# Mutating an antibody Fv against an Alteromonas RelE/ParE family toxin

The starting design was an antibody Fv modeled against a RelE/ParE family toxin from a type II toxin-antitoxin system of Alteromonas.

Target: MRFILSIRPEAEEDIKDAYSYYQQCQTGLGNDFIASVESALINITENPEIYQKVYRDFRRVLIGHFPFGVFYKMFGNKVLVFAVMHTSRAPRTWQKRS

Starting design: VH: EVQLVQSGAEVKKPGSSVKVSCKASGYIFVVGIISWVRQAPGQGLEWMGEIILIISITYYAQKFQGRVTITADESTSTAYMELSSLRSEDTAVYYCARLIGYDGKRSEYWGQGTLVTVSS VL: NFMLTQPHSVSESPGKTVTISCTRSSGSIDGKHLQWYQQRPGSAPTTVIYRGSNRPSGVPDRFSGSIDSSSNSASLTISGLKTEDEADYYCQSYSDNTNVLVFGGGTKLTVL

Structure prediction before any mutation:
């Protein structure tokens, strides 16, 4: 069964901000970041239940090669992504987005 | 699994335009990069451009700047490449692709290719 | 901008080793964004090396990639050559200035 992915506007902005940051660091690095986010989202939609809860019903998948996590929760057959944040960010910054 | 299915072959006259579609299935069509690559008969691969879906940013090869437009429609999970002012040297197989990711864990995916023939 | 130059063709016998070069014309070669593609007749290309030296899942370990900064080039090496390796091979990299991808001209590998 395939899960329906939904990305909240705040999480879309997180991805945009990180893309801009990495492109300023080095041309092409933002594209690498996008590709890594995509891989994480595919993993989530294939098996959203295998990733550990990190706060209440919120789950996190680490993005390969970048110090970022994808934060999501499940509603039946839907996966809601509500934050994409640097792993050093205080937990409250994504916990408030429930 | 993930498939990129392209529109069928087209025969066009010089000076006209072609719009090739690339429909994604099993793919997260809100995030990711769709690239367009062409190959003339007996020739090598030529990158035309790409779209970063979630932020709708496009990049084009300088050779095609002004003639190519890459767009996407999230509601149908379809990317498009339109090439205008066609010439005989634009005869090629046109591919859409999701290229391999940063960490190599995901297989790349290529559409089946669309033959565009430009002849008078 | 820059070009990636490859030999037009190479050939070698089964069981031997072949090396295909990819030389960048201007600017420094960057392994972080250098890929090698294999294309068999009538098929779409597939990646055999990404980020200069890494193999995707399912690519045999007899395929290897390397970067030589002194000659501003990358190399694809195929050891233990098999007839199924007969294909066209392309390198590909970024333009540092414009986020534009460039393919090499391609190399036809013949296994005799």
């Amino acid at each position: 069964m395939r899960f329906i992915l939904s990305i909240r506007p705040e999480a879309e902005e997180d991805i945009k901000d990180a893309y801009s940051y990495y492109q300023q660091c080095q041309t092409g690095l933002g594209n690498d970041f996008i590709a890594s986010v995509e891989s994480a989202l595919i993993n989530i939609t294939e098996n959203p239940e295998i990733y550990q809860k990190v706060y209440r019903d919120f789950r996190r998948v680490l993005i390969g090669h970048f110090p970022f996590g994808v934060f999501y929760k499940m509603f039946g057959n839907k996966v809601l992504v509500f934050a994409v944040m640097h792993t050093s960010r205080a937990p409250r910054t994504w916990q408030k987005r429930s | 699994e993930v498939q990129l299915v392209q529109s069928g072959a087209e025969v066009k006259k010089p000076g006209s335009s072609v719009k090739v579609s690339c429909k994604a299935s099993g793919y997260i069509f809100v995030v990711g990069i769709i690239s367009w690559v062409r190959q003339a008969p007996g020739q090598g691969l030529e990158w035309m451009g790409e779209i970063i879906l979630i932020i709708s940013i496009t990049y084009y090869a300088q050779k095609f700047q002004g003639r190519v437009t890459i767009t996407a429609d999230e509601s149908t999970s379809t990317a498009y490449m339109e090439l205008s002012s066609l010439r005989s040297e634009d005869t090629a197989v046109y591919y859409c692709a999701r290229l391999i990711g940063y960490d190599g864990k995901r297989s790349e995916y290529w559409g089946q290719g669309t033959l565009v023939t430009v002849s008078s | 901008n820059f070009m990636l130059t490859q030999p037009h063709s190479v050939s070698e016998s089964p069981g031997k080793t072949v090396t295909i070069s990819c030389t960048r014309s201007s600017g420094s070669i960057d392994g972080k964004h250098l890929q090698w593609y294999q294309q068999r007749p009538g098929s779409a290309p597939t990646t055999v090396i990404y980020r200069g030296s890494n193999r995707p899942s399912g690519v045999p370990d007899r395929f290897s990639g390397s970067i030589d900064s002194s000659s501003n080039s990358a190399s694809l090496t195929i050891s233990g050559l098999k007839t199924e390796d007969e294909a066209d091979y392309y390198c590909q990299s970024y333009s540092d200035n414009t986020n534009v991808l460039v393919f090499g001209g391609g190399t036809k590998l013949t296994v005799l």

All structures were computed rather than measured, and each binding verdict is a prediction drawn from the modeled interface. Numbering is sequential along each chain. Binder residues carry VH or VL, and unprefixed residues are the target's.

Aliphatic side chains in CDR-H1 and CDR-H2 covered a hydrophobic surface including L5, I15, Y19, I34, L41 and I42. VH R98 formed a salt bridge with E38, while VH E50 hydrogen-bonded to N31 and VH Y59 to Y19. VL sat over loop residues T27 and G28 and the adjoining helix. This design was the initial baseline, and only a mutant that outranked the baseline replaced it.

## VH I28L / VL H33R

VH I28 in CDR-H1 lay against L5, L41 and I42, and VL H33 in CDR-L1 hydrogen-bonded to D32. Predicted binding strength seemed level with the baseline. Leucine traded L41 for T45, while arginine met G28 and formed a salt bridge with D32. Hydrogen bonds lost from CDR-L3 to N31 and T27 may have offset that charge pairing.

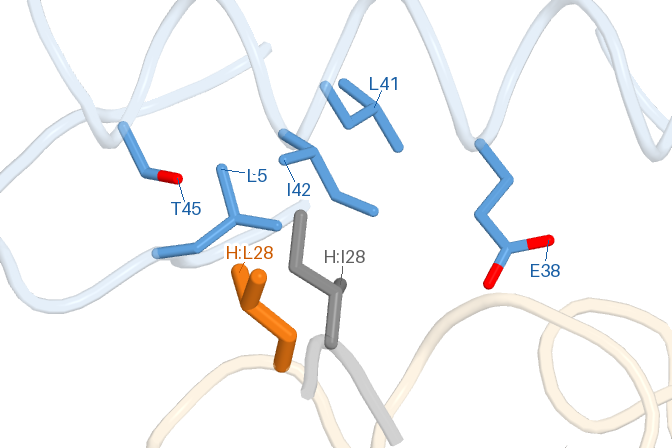
VH I28L near L5, L41, I42 and T45, with the old side chain gray, the new one orange and target residues blue. These views use one predicted model apiece and draw its polar contacts as dashes; the text goes by what most predictions agree on, which may be fewer bonds.

## VH I28T/Y102N

VH I28 touched L5, L41 and I42, and VH Y102 in CDR-H3 touched D32, H65 and F66. The mutant's computed affinity appeared about the same as the baseline's. Threonine made no lasting contact and asparagine only grazed D32. Added CDR-H2 packing on I15 and Y19 possibly compensated.

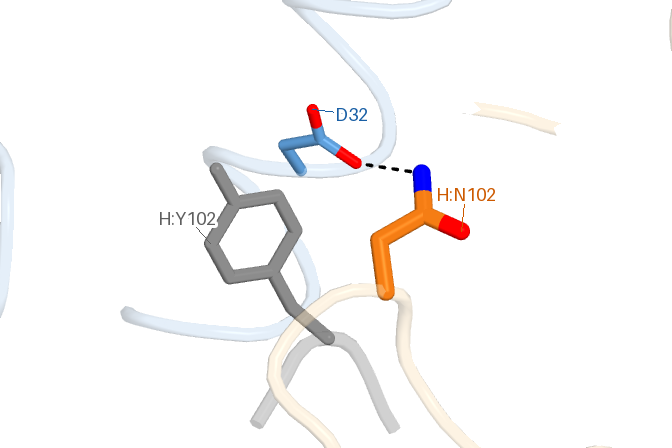
VH Y102N beside D32, with the old binder laid onto the new pose.

## VH Y102F / VL N99Q

VH Y102 rested on D32, H65 and F66, while VL N99 in CDR-L3 skimmed Q23, T27, G28 and N31. Prediction placed the pair level with the baseline. Phenylalanine kept D32 and H65, and the longer glutamine hydrogen-bonded to Y19, Q23 and N31. The contacts did not explain why those bonds brought no net gain.

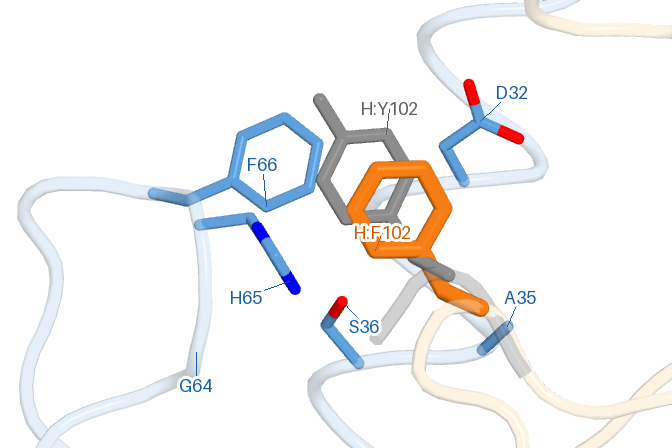
VH Y102F near D32, H65 and F66.

## VL Y94M

VL Y94 in CDR-L3 leaned on G28 and hydrogen-bonded to N31. Modeled binding seemed stronger than the baseline's, and this mutant became the baseline. Methionine gave up the hydrogen bond and lay across T27 and G28. A flexible nonpolar chain probably fitted this loop better than a bulky ring.

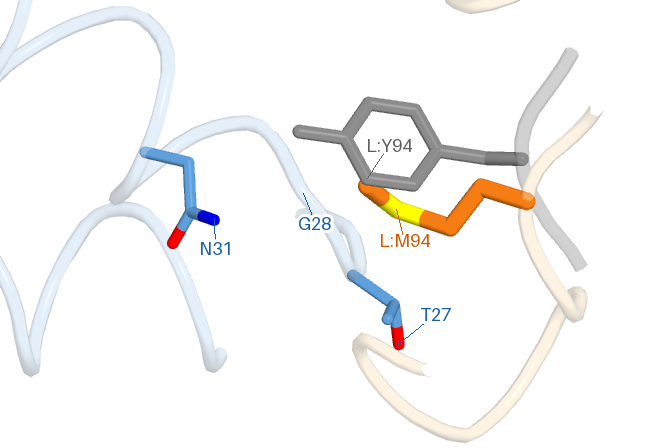
VL Y94M near T27, G28 and N31.

## VH V30T / VL N99Q

In the new baseline, VH V30 in CDR-H1 touched I7, and VL N99 hydrogen-bonded to Q23 and N31. Expected affinity was essentially unchanged. The Fv adopted a different pose, with threonine brushing E38 and I42 and glutamine packing against S20 and bonding to its backbone. That shift obscured what either mutation contributed.

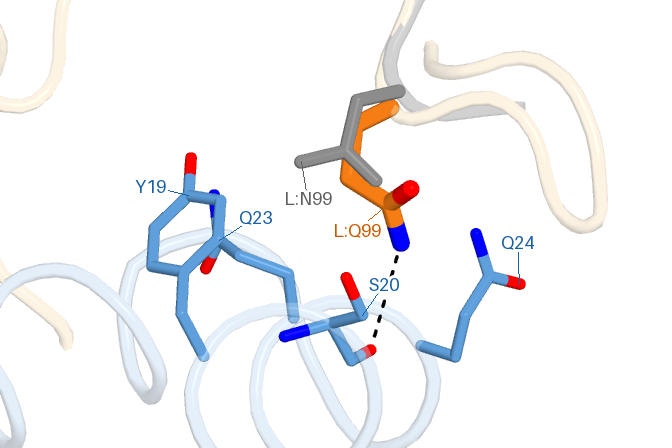
VL N99Q near Y19, S20 and Q23, with the old binder laid onto the new pose.

## VL K32R/M94Y

VL K32 in CDR-L1 scarcely reached Q26, and VL M94 covered T27 and G28. Modeling ranked the mutant below the baseline. Arginine remained peripheral, while tyrosine left the loop to bond with N31. The return to tyrosine was the likelier cause, since the opposite mutation had helped on its own.

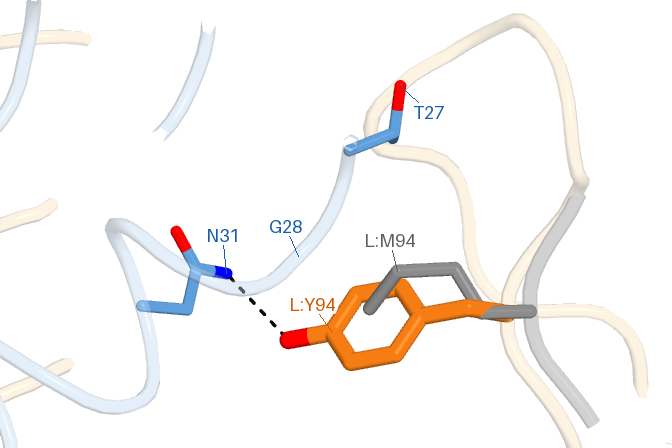
VL M94Y near T27, G28 and N31.

## VH Y102L / VL M94Y

VH Y102 contacted D32 and H65, and VL M94 contacted T27 and G28. Binding was predicted to be weaker than the baseline's. Leucine added F66 and a backbone hydrogen bond to H65, but tyrosine again exchanged the loop for N31, and VH Y27 lost E38. Those losses plausibly outweighed the additions.

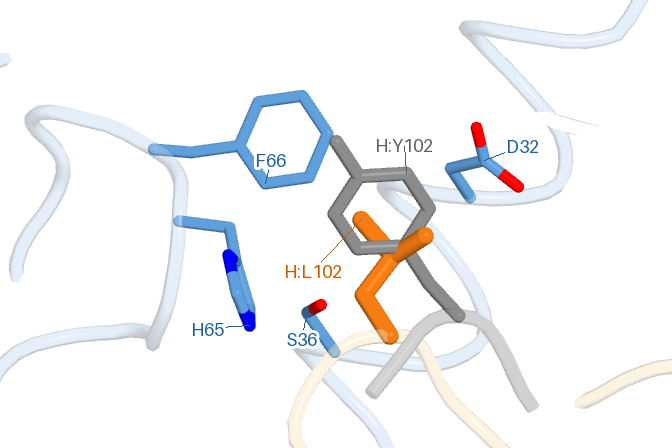
VH Y102L near D32, H65 and F66.

## VH I33L / VL N99Q

VH I33 in CDR-H1 sat against N31 and I34, and VL N99 bonded to Q23 and N31. Relative to the baseline, computed affinity was lower. Glutamine bonded to Y19, Q23 and N31, but leucine lost I34 and hardly reached N31. As VL N99Q had appeared in neutral pairs, losing isoleucine's shape was the more probable cause.

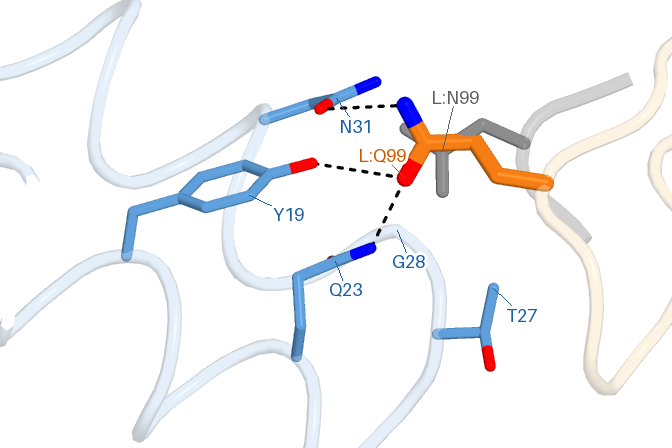
VL N99Q near Y19, Q23 and N31.

## VH Y102N / VL M94V

VH Y102 lay on D32 and H65, and VL M94 on T27 and G28. The prediction put this pair below the baseline. Asparagine hydrogen-bonded to S36 and the D32 backbone, while valine had no stable contact and VL N99 lost its bond to Q23. Valine was perhaps too short to reach the loop, though its effect was not isolated.

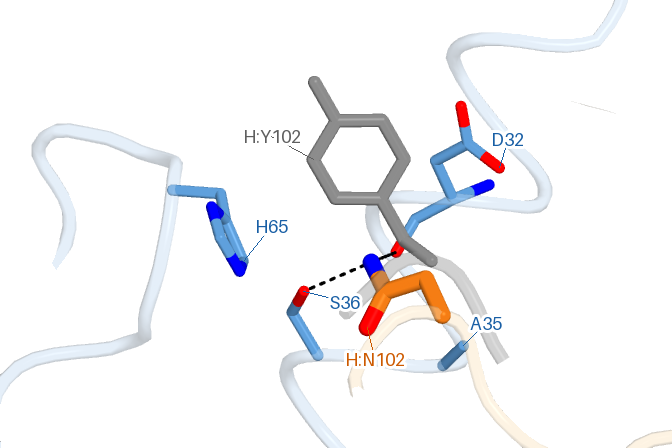
VH Y102N near D32, S36 and H65.

## VL D96L/T98S

In CDR-L3, VL D96 made a backbone hydrogen bond to T27, which VL T98 touched lightly. Modeled binding strength seemed lower than the baseline's. Both contacts survived, although VH Y27 stopped packing against E38. The local contacts did not account for the decline.

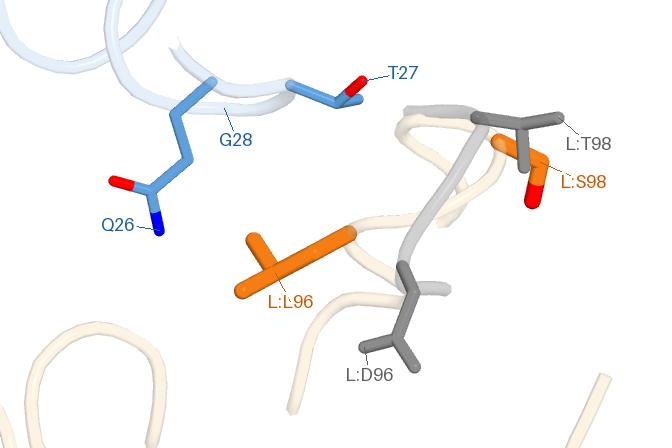
VL D96L/T98S near Q26, T27 and G28.

## VH G26Y/I28S

In CDR-H1, VH G26 had no persistent target contact, while VH I28 met L5, L41 and I42. Predicted affinity fell short of the baseline's. Tyrosine found no partner, serine only grazed L5, and neighboring VH Y27 lost E38. Because an earlier mutant had tolerated VH I28T, lost packing alone was an incomplete explanation. Replacing the flexible glycine may also have disturbed the loop.

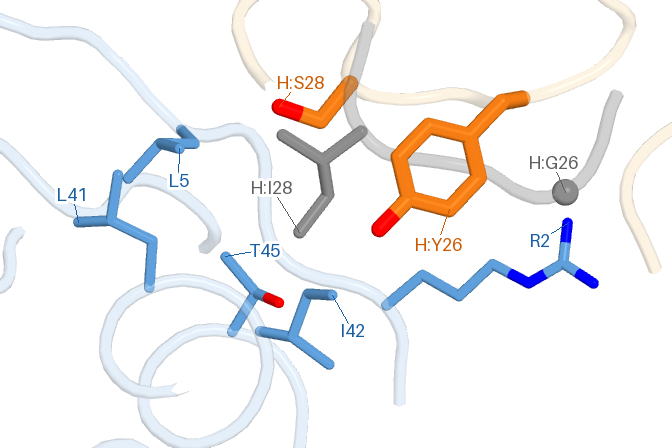
VH G26Y/I28S near R2, L5, L41 and I42.

## VL H33T

VL H33 rested against G28 and D32 and hydrogen-bonded to the latter. The computed ranking was below the baseline. Threonine touched T27 instead, and VL N99 lost its bond to N31. The short side chain apparently could not span the gap to D32, which histidine and arginine had both reached.

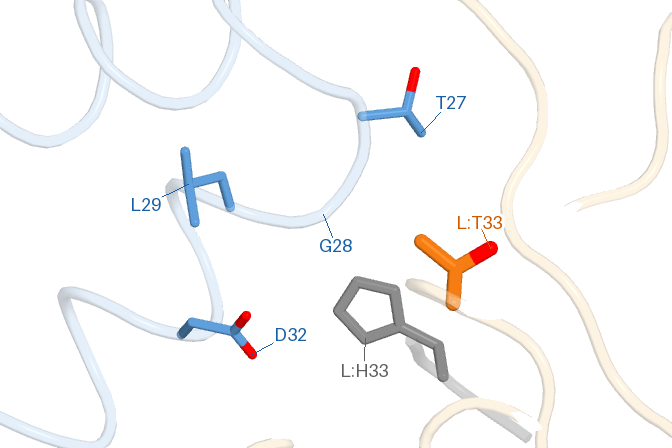
VL H33T near T27, G28 and D32.

## VH I57W / VL N99T

VH I57 in CDR-H2 brushed Y19, and VL N99 bonded to Q23 and N31. Binding was expected to be weaker than the baseline's. Tryptophan settled against Y19, but threonine kept neither hydrogen bond. Losing the amide may have cost more than the ring added, although the bulky tryptophan could not be ruled out as a cause.

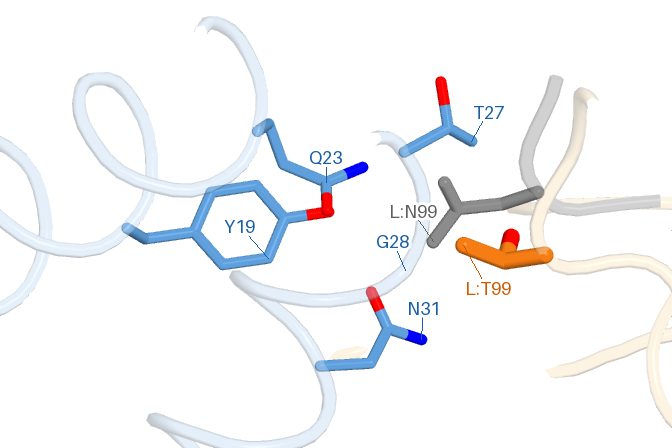
VL N99T near Y19, Q23 and N31.

## VL V100S

VL V100 in CDR-L3 made no sustained contact with the target. Modeled affinity roughly matched the baseline's. Serine also stayed clear of the target, which probably explained the tolerance, even though VH Y27 lost E38 and VH V30 lost I7.

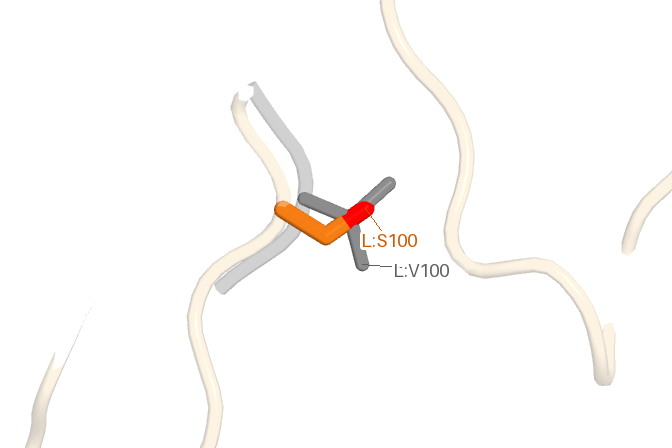
VL V100S, with no target residue close enough to be drawn.

## VL M94L/N99Q

VL M94 covered T27 and G28, and VL N99 hydrogen-bonded to Q23 and N31. Prediction placed the mutant above the baseline, and both mutations were carried forward. Leucine held T27, while glutamine bonded to Q23 and the G28 backbone and lay against N31. The two may have complemented each other around the loop, but neither was tested alone.

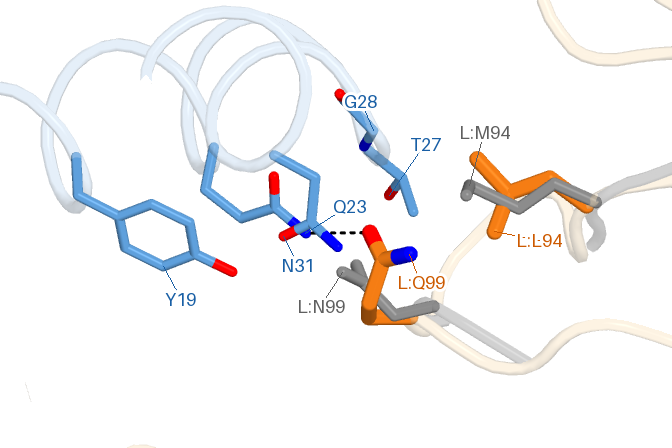
VL M94L/N99Q near Q23, T27, G28 and N31.

## VH Y59Q

VH Y59 in CDR-H2 hydrogen-bonded to Y19. Predicted binding strength seemed far lower than the baseline's. Glutamine nevertheless bonded to both Y19 and N31, so the contacts did not explain the large drop. One possibility was that the rigid aromatic ring supported the surface around Y19 in a way a flexible amide could not.

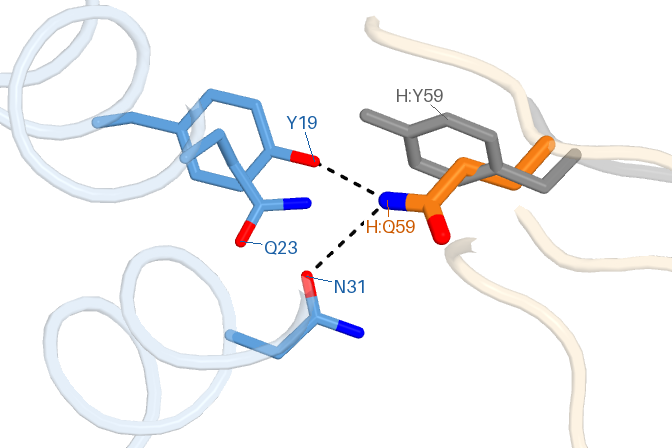
VH Y59Q near Y19, Q23 and N31.

## VH G101Q/D103N

In CDR-H3, VH G101 had no regular target contact, and VH D103 skimmed S36, S39 and H65. Computed affinity appeared higher than the baseline's, and both mutations were kept. Glutamine only brushed A35 and S39, and asparagine S39 and N43. Between them, however, VH Y102 moved from D32 to I42 and N43, while VL H33 let go of G28 and D32. The pair probably reshaped CDR-H3 and gave the tyrosine a better seat, though neither mutation could be credited separately.

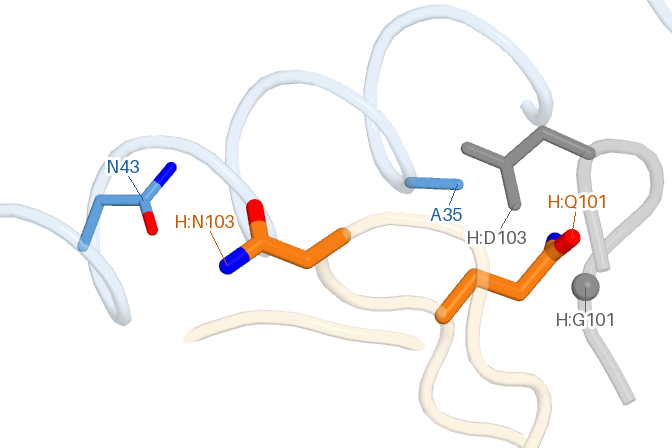
VH G101Q/D103N near A35 and N43, with the old binder laid onto the new pose.

## The final design

The best design carried VH G101Q/D103N and VL Y94L/N99Q relative to the start. It was predicted to bind far better than the starting design, and its interface was modeled with confidence.

Final design: VH: EVQLVQSGAEVKKPGSSVKVSCKASGYIFVVGIISWVRQAPGQGLEWMGEIILIISITYYAQKFQGRVTITADESTSTAYMELSSLRSEDTAVYYCARLIQYNGKRSEYWGQGTLVTVSS VL: NFMLTQPHSVSESPGKTVTISCTRSSGSIDGKHLQWYQQRPGSAPTTVIYRGSNRPSGVPDRFSGSIDSSSNSASLTISGLKTEDEADYYCQSLSDNTQVLVFGGGTKLTVL

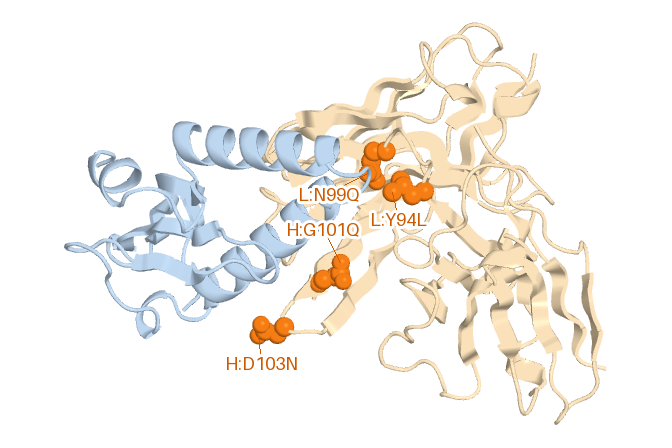
The final complex, with the target pale blue, the binder pale orange and side chains that differ from the start as orange spheres.

## What this target wants from a binder

The predictions favored a hydrophobic VH surface across the target's helices: VH I33 and VH I52 on I34, VH I54 and VH I55 around I15, and VH V31 on L41. Polar anchors accompanied it, with VH R98 paired to E38 and VH E50 to N31. Most of these were never varied, so their importance was inferred from contacts. The clearest preference was for VH Y59 beside Y19, where glutamine was a poor substitute for the aromatic ring.

At the T27 and G28 loop, the models favored a nonpolar side chain with enough reach, methionine or leucine, at VL 94. They also favored an amide at VL 99, with glutamine doing best alongside VL L94. In CDR-H3, they preferred VH Q101 and VH N103 together, flanking a VH Y102 that lay on I42 and hydrogen-bonded to N43 and E46.

The predictions argued against glutamine at VH 59, tyrosine at VL 94 and, at least while histidine there reached D32, threonine at VL 33. With less certainty, because they came only in pairs, they also disfavored valine at VL 94, VH I33L, VL N99T, VH G26Y/I28S and VL D96L/T98S. Extra hydrogen bonds alone were an unreliable guide to stronger predicted binding, and side-chain shape and reach appeared to matter at least as much.